Side-chain replacements in a minibinder against S100-G

The starting design is a helical minibinder of 64 residues, modelled against Xenopus protein S100-G. It lays its third helix across a largely helical surface of the target, with its first helix alongside and its second contributing little.

Target sequence: MANSPKSTLEKSIFDLVETYRKYAGDDCVLNQEELQKLAMKEFPTLCQSDEKEDIMKDVFAQMDMDGDNKVTFKEFALFYCYISISLAEMMCHCK

Starting design: SLYEETIEAMRKAESADEMRAEIAKMRRRIREAEKKDPDSPEVREMKRNLIMMRFHLPYHIMNN

Predicted complex (target, then binder):
């Protein structure tokens, strides 16, 4: 039987990569403007704040580990994982 | 650690307003720390945790 090609988690991984690629330029990295466009589309609640430009400046600075004004997929993915881990820990009821 | 402190604060927050209060408190701590050394690892960690709280604020909005 041809198995479904994607489970929920497999789809989540592919969607993460494809979403990043949609906004990255020809050099396959995000600059600050491209990251802001990504956030406005994919994290709209975050971008409803009057402070959104300042927030995105801080987010970009956190991702841009080597200070070259570019965010690689590795840097983006590490930040995405940081948010995901903290969400899981916030929601955990274990003692 | 500041990370664990922040996680606990988010667990205890029962509303979006409580989350906004935690966010405001961290913003004030950052401003004070920036006066001493804006490029310190401490400031960088505070900003990282502030961003974490901002990403999770929608969870509280949707559930309250």
């Amino acid at each position: 039987m041809a198995n479904s090609p994607k489970s929920t988690l497999e789809k989540s991984i592919f969607d993460l990569v494809e979403t990043y690629r949609k906004y990255a330029g020809d050099d396959c990295v995000l600059n600050q403007e491209e990251l802001q466009k990504l956030a406005m589309k994919e994290f709209p609640t975050l971008c409803q704040s009057d402070e959104k430009e300042d927030i995105m400046k801080d987010v970009f600075a956190q991702m841009d580990m080597d200070g070259d004004n570019k965010v690689t997929f590795k840097e983006f993915a590490l930040f995405y994982c940081y948010i995901s881990i903290s969400l899981a820990e916030m929601m955990c009821h274990c003692k | 650690s500041l990370y664990e402190e922040t996680i606990e604060a988010m667990r205890k927050a029962e509303s979006a307003d409580e989350m906004r209060a935690e966010i405001a408190k961290m913003r004030r701590r950052i401003r004070e720390a920036e006066k001493k050394d804006p490029d310190s690892p401490e400031v960088r960690e505070m900003k990282r945790n502030l961003i974490m709280m901002r990403f999770h604020l929608p969870y509280h909005i949707m559930n309250n």

In helix 3, the binder's Phe55 sits among the target's Phe43, Leu46, Phe79 and Ile83, while binder residues Ile51, Met52 and His56 cover the adjoining surface. Helix 1 lies along the target's Tyr82, Ser86, Glu89 and Met90. The binder's Arg27 and Arg54 both form salt bridges with the target's Glu51.

All structures and binding effects described here come from computation, not measurement. Each variant is made from, and compared with, the best design so far, called the parent sequence.

The first variant, R54E in helix 3, is predicted to weaken binding. The binder's Arg54 pairs with the target's Glu51 and rests against its Ile55. Glutamate keeps the Ile55 contact, but loses the salt bridge and puts a negative charge near the target's Asp58. The binder also shifts its pose. Repulsion from this acidic patch is a likely cause.

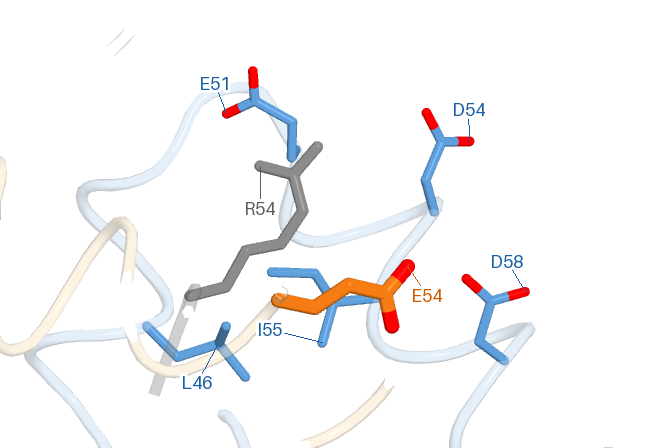
R54E near the target's Glu51, Ile55 and Asp58, with the old side chain gray, the new one orange and target residues blue. In every panel, a dashed line is a polar contact in that particular model; the text goes by what most predictions agree on, which may be fewer bonds.

Combining R48K and Y59F, both in helix 3, leaves predicted binding about the same, and the parent sequence is retained. Lysine reproduces the arginine's contacts with the target's Gln62 and Tyr82, as suits another long, positive side chain. The ring at binder position 59 moves from the target's Met90 and Met91 to its Leu87, exchanging one nonpolar surface for another.

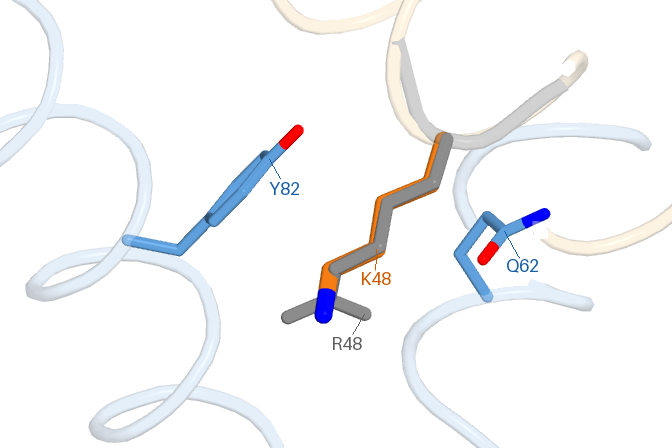
R48K beside the target's Gln62 and Tyr82.

R11M, in helix 1, is predicted to weaken binding. The binder's Arg11 donates a hydrogen bond to the backbone of the target's Glu89 and leans on its Met90. Methionine cannot supply that bond, which may explain the loss, but the variant cannot be placed reliably on the target, so its contacts are unknown.

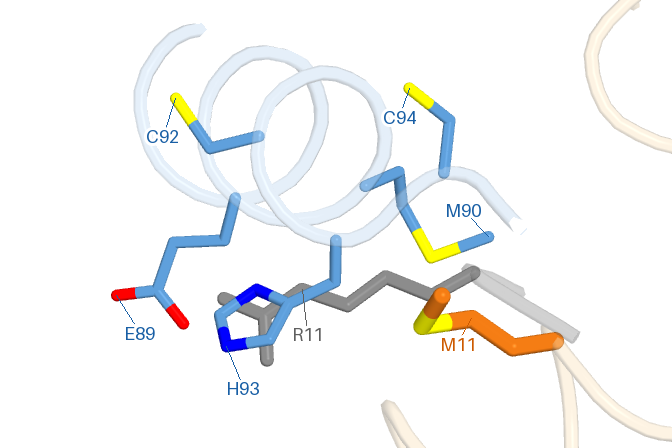
R11M with the target's Glu89, Met90 and His93.

With F55Y and I61L in helix 3, the prediction is weaker binding. The binder's Phe55 occupies the target's hydrophobic pocket, whereas its Ile61 only grazes the target's Thr45. Burying a tyrosine hydroxyl among nonpolar side chains could be costly. However, the variant's pose is uncertain, and neither replacement is tested alone.

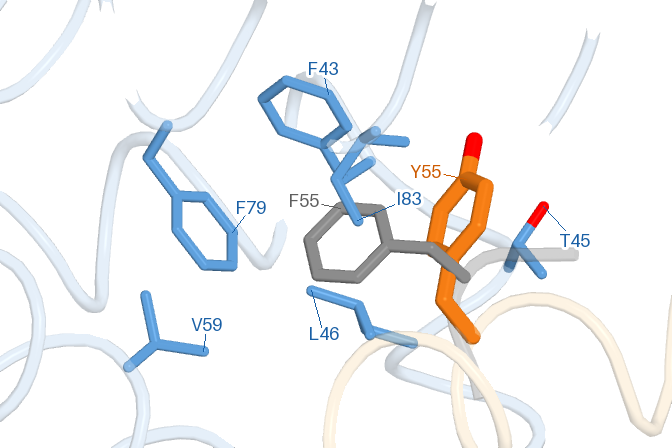
F55Y among the target's Phe43, Leu46, Phe79 and Ile83.

Pairing E4D in helix 1 with R48K is predicted to strengthen binding, and this variant becomes the parent sequence. Neither glutamate nor aspartate at binder position 4 contacts the target consistently. The binder's Lys48 stays against the target's Gln62 and Tyr82, though the backbone hydrogen bond to Tyr82 is absent here. These contacts do not explain the gain, and neither replacement can take the credit alone.

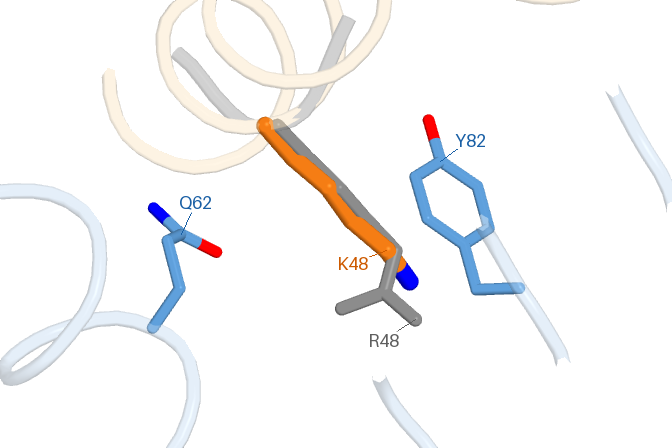
R48K with the target's Gln62 and Tyr82.

Weaker binding is predicted for Y59L with I61L. The binder's Tyr59 lies against the target's Met90 and Met91, but leucine meets the target's Leu87 instead, and the binder's Arg11 also loses touch with Met90. Binder position 61 has no lasting contact before or after. Reduced coverage of the target's methionines is a plausible cause, although the earlier variant containing Y59F made a similar exchange with no net cost.

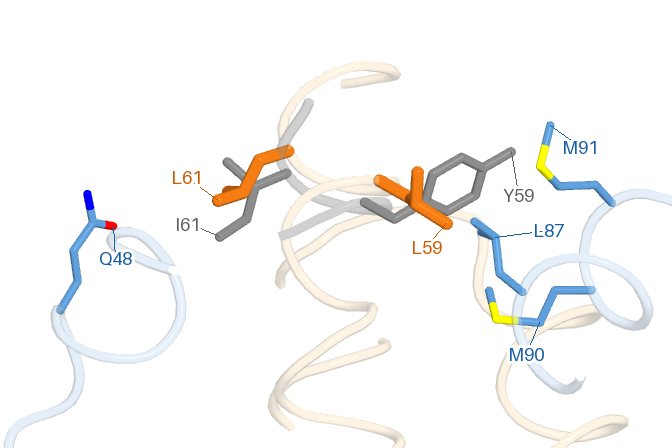
Y59L and I61L with the target's Gln48, Leu87, Met90 and Met91.

A variant carrying R27H in helix 2 and H56F in helix 3 is predicted to weaken binding. Histidine at binder position 27, shorter than arginine and mostly neutral, gives up the salt bridge to the target's Glu51. Phenylalanine at 56 still covers the target's Ile83, Leu87 and Met90, but touches its Ser86 without the hydrogen bond that histidine made. Either replacement could be responsible.

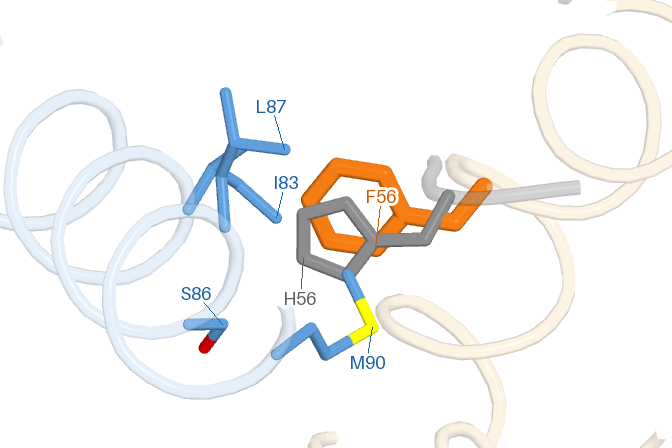
H56F against the target's Ile83, Ser86, Leu87 and Met90.

R11L together with M52V is predicted to weaken binding greatly. In the parent sequence, Arg11 touches the target's Met90 and hydrogen-bonds to its His93, while Met52 in helix 3 spans the target's Tyr82 and Ser86. No dependable pose emerges for the variant. Leucine has no side-chain hydrogen bond donor, and valine is shorter than methionine and less suited to a helix, so both may contribute.

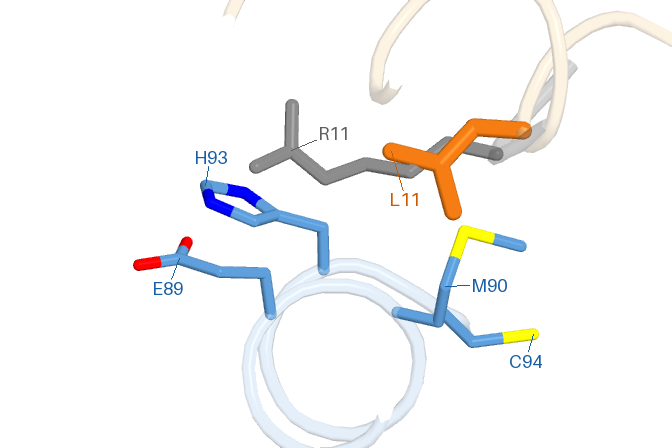
R11L near the target's Glu89, Met90 and His93.

On its own, R54Q is predicted to weaken binding. Glutamine preserves the contact with the target's Ile55 but not the salt bridge to its Glu51, and the binder's Arg44 lets go of the target's Gln62. Because glutamine is neutral, the result suggests that avoiding repulsion is not enough at this position.

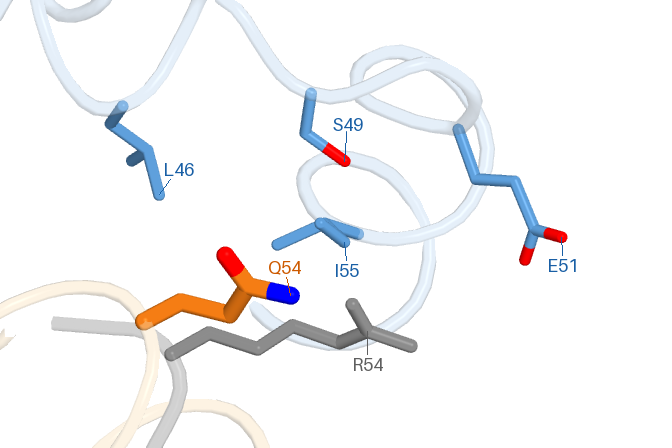
R54Q beside the target's Glu51 and Ile55.

For R54N, predicted binding is also weaker. Asparagine likewise touches the target's Ile55 and forms no salt bridge. Glutamate, glutamine and asparagine all keep that packing and all fall short, which points to arginine's long reach and positive charge toward the target's Glu51 as the useful features.

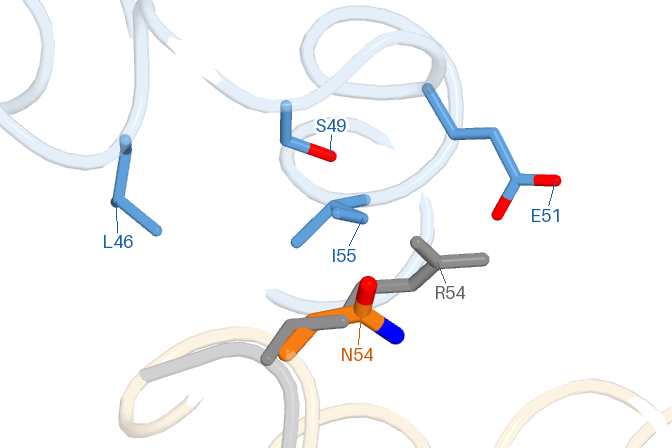
R54N beside the target's Glu51 and Ile55.

Introducing R27E and Y59K is predicted to weaken binding sharply. The first puts a negative charge where the binder paired with the target's Glu51, and the second puts a charged group where a ring covered the target's Met90 and Met91. Both look chemically unfavorable, but the variant's placement is too uncertain to show what happens.

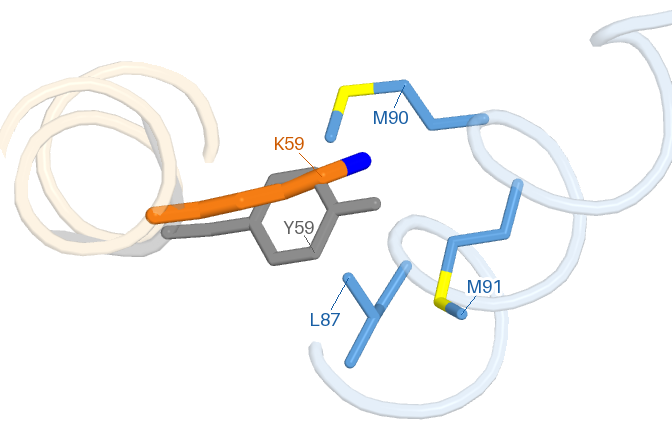
Y59K, with the variant laid onto the earlier design's pose, near the target's Leu87, Met90 and Met91.

Introducing H56L and H60F in helix 3 is predicted to strengthen binding, and both pass into the parent sequence. Leucine gives up histidine's hydrogen bond to the target's Ser86 and settles against that serine and the neighboring Leu87. The binder's Phe60 brushes the target's Met90, where His60 had no stable contact. Elsewhere, the binder's Arg11 and Arg54 gain salt bridges to the target's Glu89 and Asp58, respectively, and its Tyr3 switches a hydrogen bond from Glu89 to Ser86. A less polar helix face may seat better here, though the two replacements cannot be judged separately.

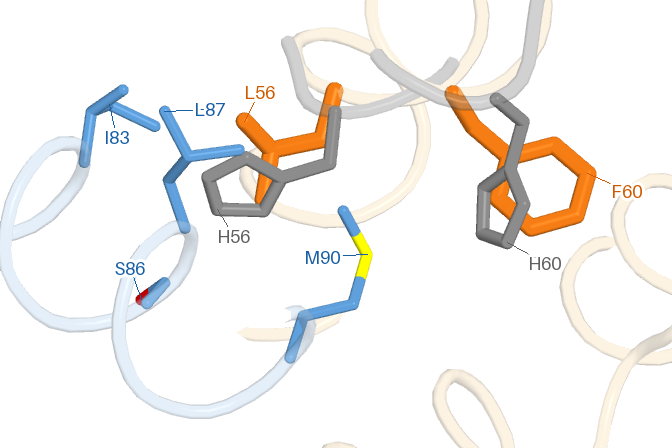
H56L and H60F with the target's Ile83, Ser86, Leu87 and Met90.

R44Y and M62Q, toward opposite ends of helix 3, are together predicted to weaken binding. Tyrosine makes fuller contact with the target's Gln62 than arginine did, and glutamine rests on the target's Thr45 just as methionine did. The contacts offer no clear reason for the loss, and added contact evidently does not guarantee a gain.

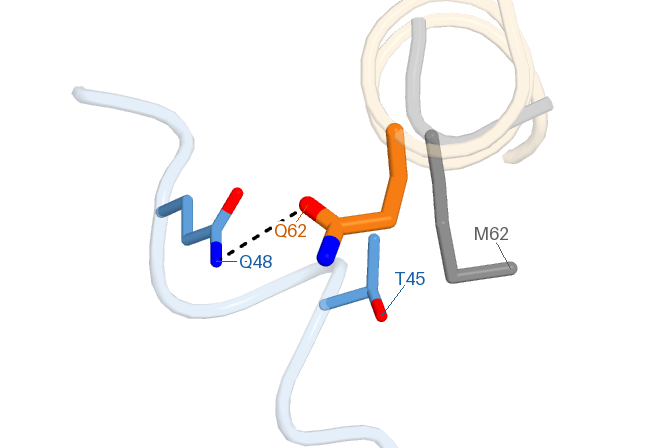
M62Q near the target's Thr45 and Gln48.

Much weaker binding is predicted for K48F. In the current parent sequence, Lys48 lies along the target's Gln62 and Tyr82, with a backbone hydrogen bond to the latter. Phenylalanine trades Gln62 for the target's Phe79, and although it still touches Tyr82, that bond disappears. So do the hydrogen bond from the binder's Asn49 to Tyr82 and the salt bridge from its Arg11 to the target's Glu89. A rigid ring seems to fit poorly where flexible lysine and arginine are both accommodated.

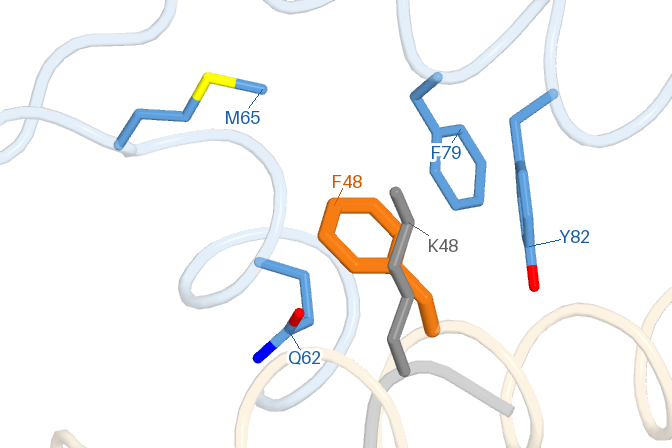
K48F among the target's Gln62, Met65, Phe79 and Tyr82.

N63L, near the end of helix 3, is predicted to strengthen binding and joins the parent sequence. Asparagine scarcely reaches the target's Met91, whereas leucine nestles against it. The binder's Phe60 also settles onto the target's Met90, although its Asn49 loses the hydrogen bond to the target's Tyr82. This gain belongs to a single replacement, and it probably comes from matching nonpolar methionine with a nonpolar partner.

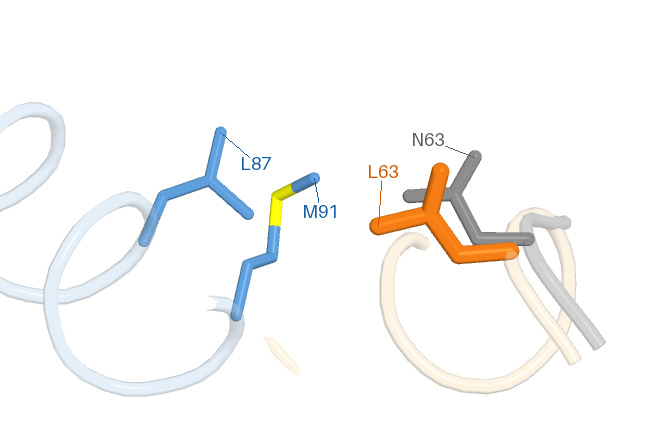
N63L with the target's Leu87 and Met91.

When I51T is combined with L56F, predicted binding weakens greatly. Threonine at binder position 51 keeps the target's Asp58 and Gln62 and adds its Val59, but loses isoleucine's contact with Phe79 in the hydrophobic pocket. Phenylalanine at 56 adds the target's Ile83, yet the binder's Phe60 leaves the target's Met90 and its Arg11 loses the salt bridge to Glu89. Polarity at the pocket's edge, extra bulk at 56, or both may be to blame.

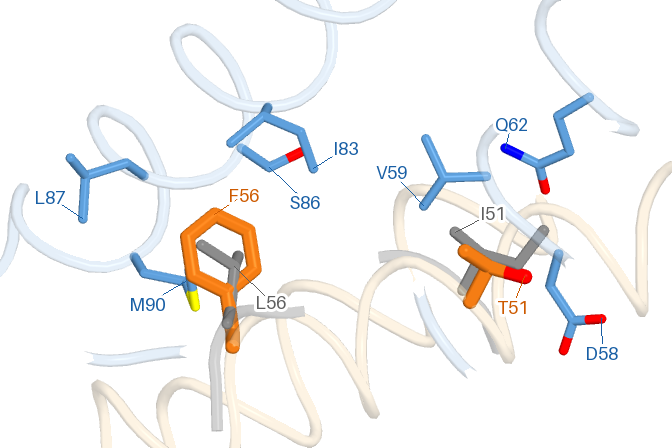
L56F and I51T with the target's Asp58, Val59, Gln62, Ile83, Ser86, Leu87 and Met90.

L56Y alone is predicted to weaken binding substantially. Leucine sits against the target's Ser86, Leu87 and Met90, while tyrosine leaves Ser86 and extends to the target's Met91. The binder's Arg11 loses its salt bridge, and its Phe55 loses contact with the target's Ile55. A large ring at 56 may disturb the seating of the surrounding interface, a reading that also fits both variants with phenylalanine there.

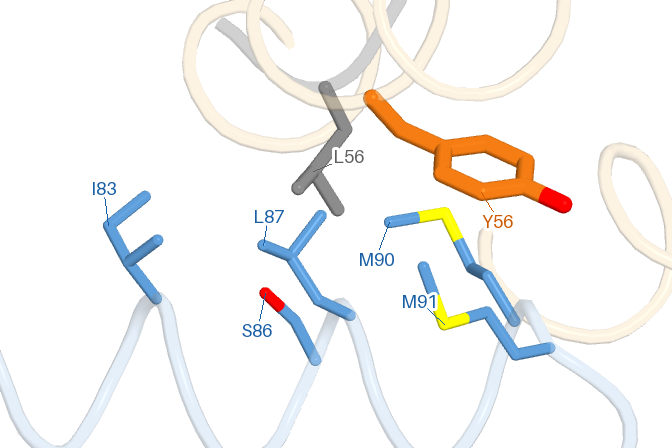
L56Y against the target's Ser86, Leu87, Met90 and Met91.

The pair M10L and F60V is predicted to weaken binding. In helix 1, leucine maintains methionine's contact with the target's Met90, but in helix 3 the small valine only skims that residue, which phenylalanine had covered. The thinner coverage may account for the loss, though an effect of M10L cannot be excluded.

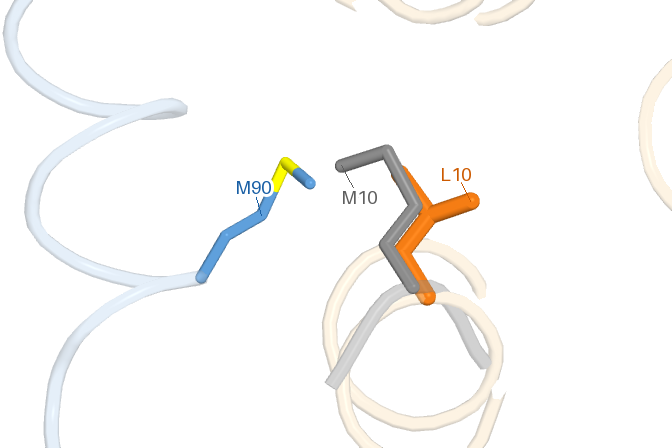
M10L beside the target's Met90.

The best design overall carries E4D, R48K, H56L, H60F and N63L. It is predicted to bind much more strongly than the starting design, and its interface is modelled with confidence.

Final design: SLYDETIEAMRKAESADEMRAEIAKMRRRIREAEKKDPDSPEVREMKKNLIMMRFLLPYFIMLN

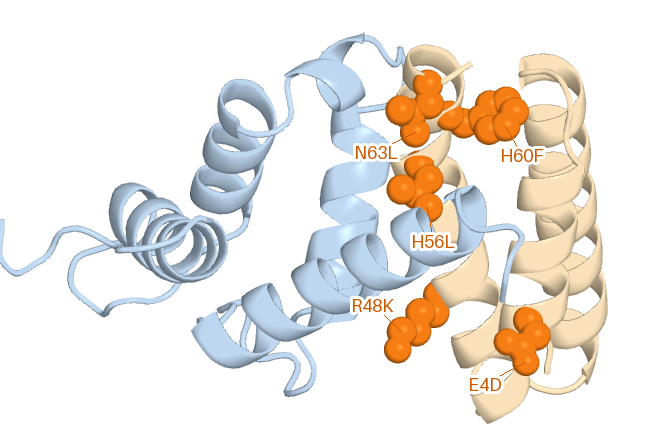
The whole final complex, with the target pale blue, the binder pale orange and the side chains that differ from the start as orange spheres.

Against this target, the predictions favor a nonpolar face on helix 3, flanked by positive charges. At its center, the binder's Phe55 fills the pocket around the target's Phe43, Leu46, Phe79 and Ile83, supported by the binder's Ile51 and Met52. The target's Leu87, Met90 and Met91 are best covered by hydrophobic side chains: leucine at binder positions 56 and 63, phenylalanine at 60 and methionine at 10. The binder's Tyr59 ends up against the target's Thr45 and Leu46. Among these positions, only 56 and 63 are tested by single replacements, so the other preferences are less certain.

Around that face, the predictions favor arginine at binder position 54, and probably 27, to meet the acidic patch at the target's Glu51, and arginine at 11 to engage the target's Glu89 and nearby backbone. Binder position 48 suits a flexible, positive side chain alongside the target's Gln62 and Tyr82. The clearest things to avoid are neutral or acidic residues at 54, nonpolar residues at 11, and large aromatic rings at 48 or 56. Paired replacements also suggest caution about adding polarity at 51, 55 or 59, or shortening the side chains at 52 and 60.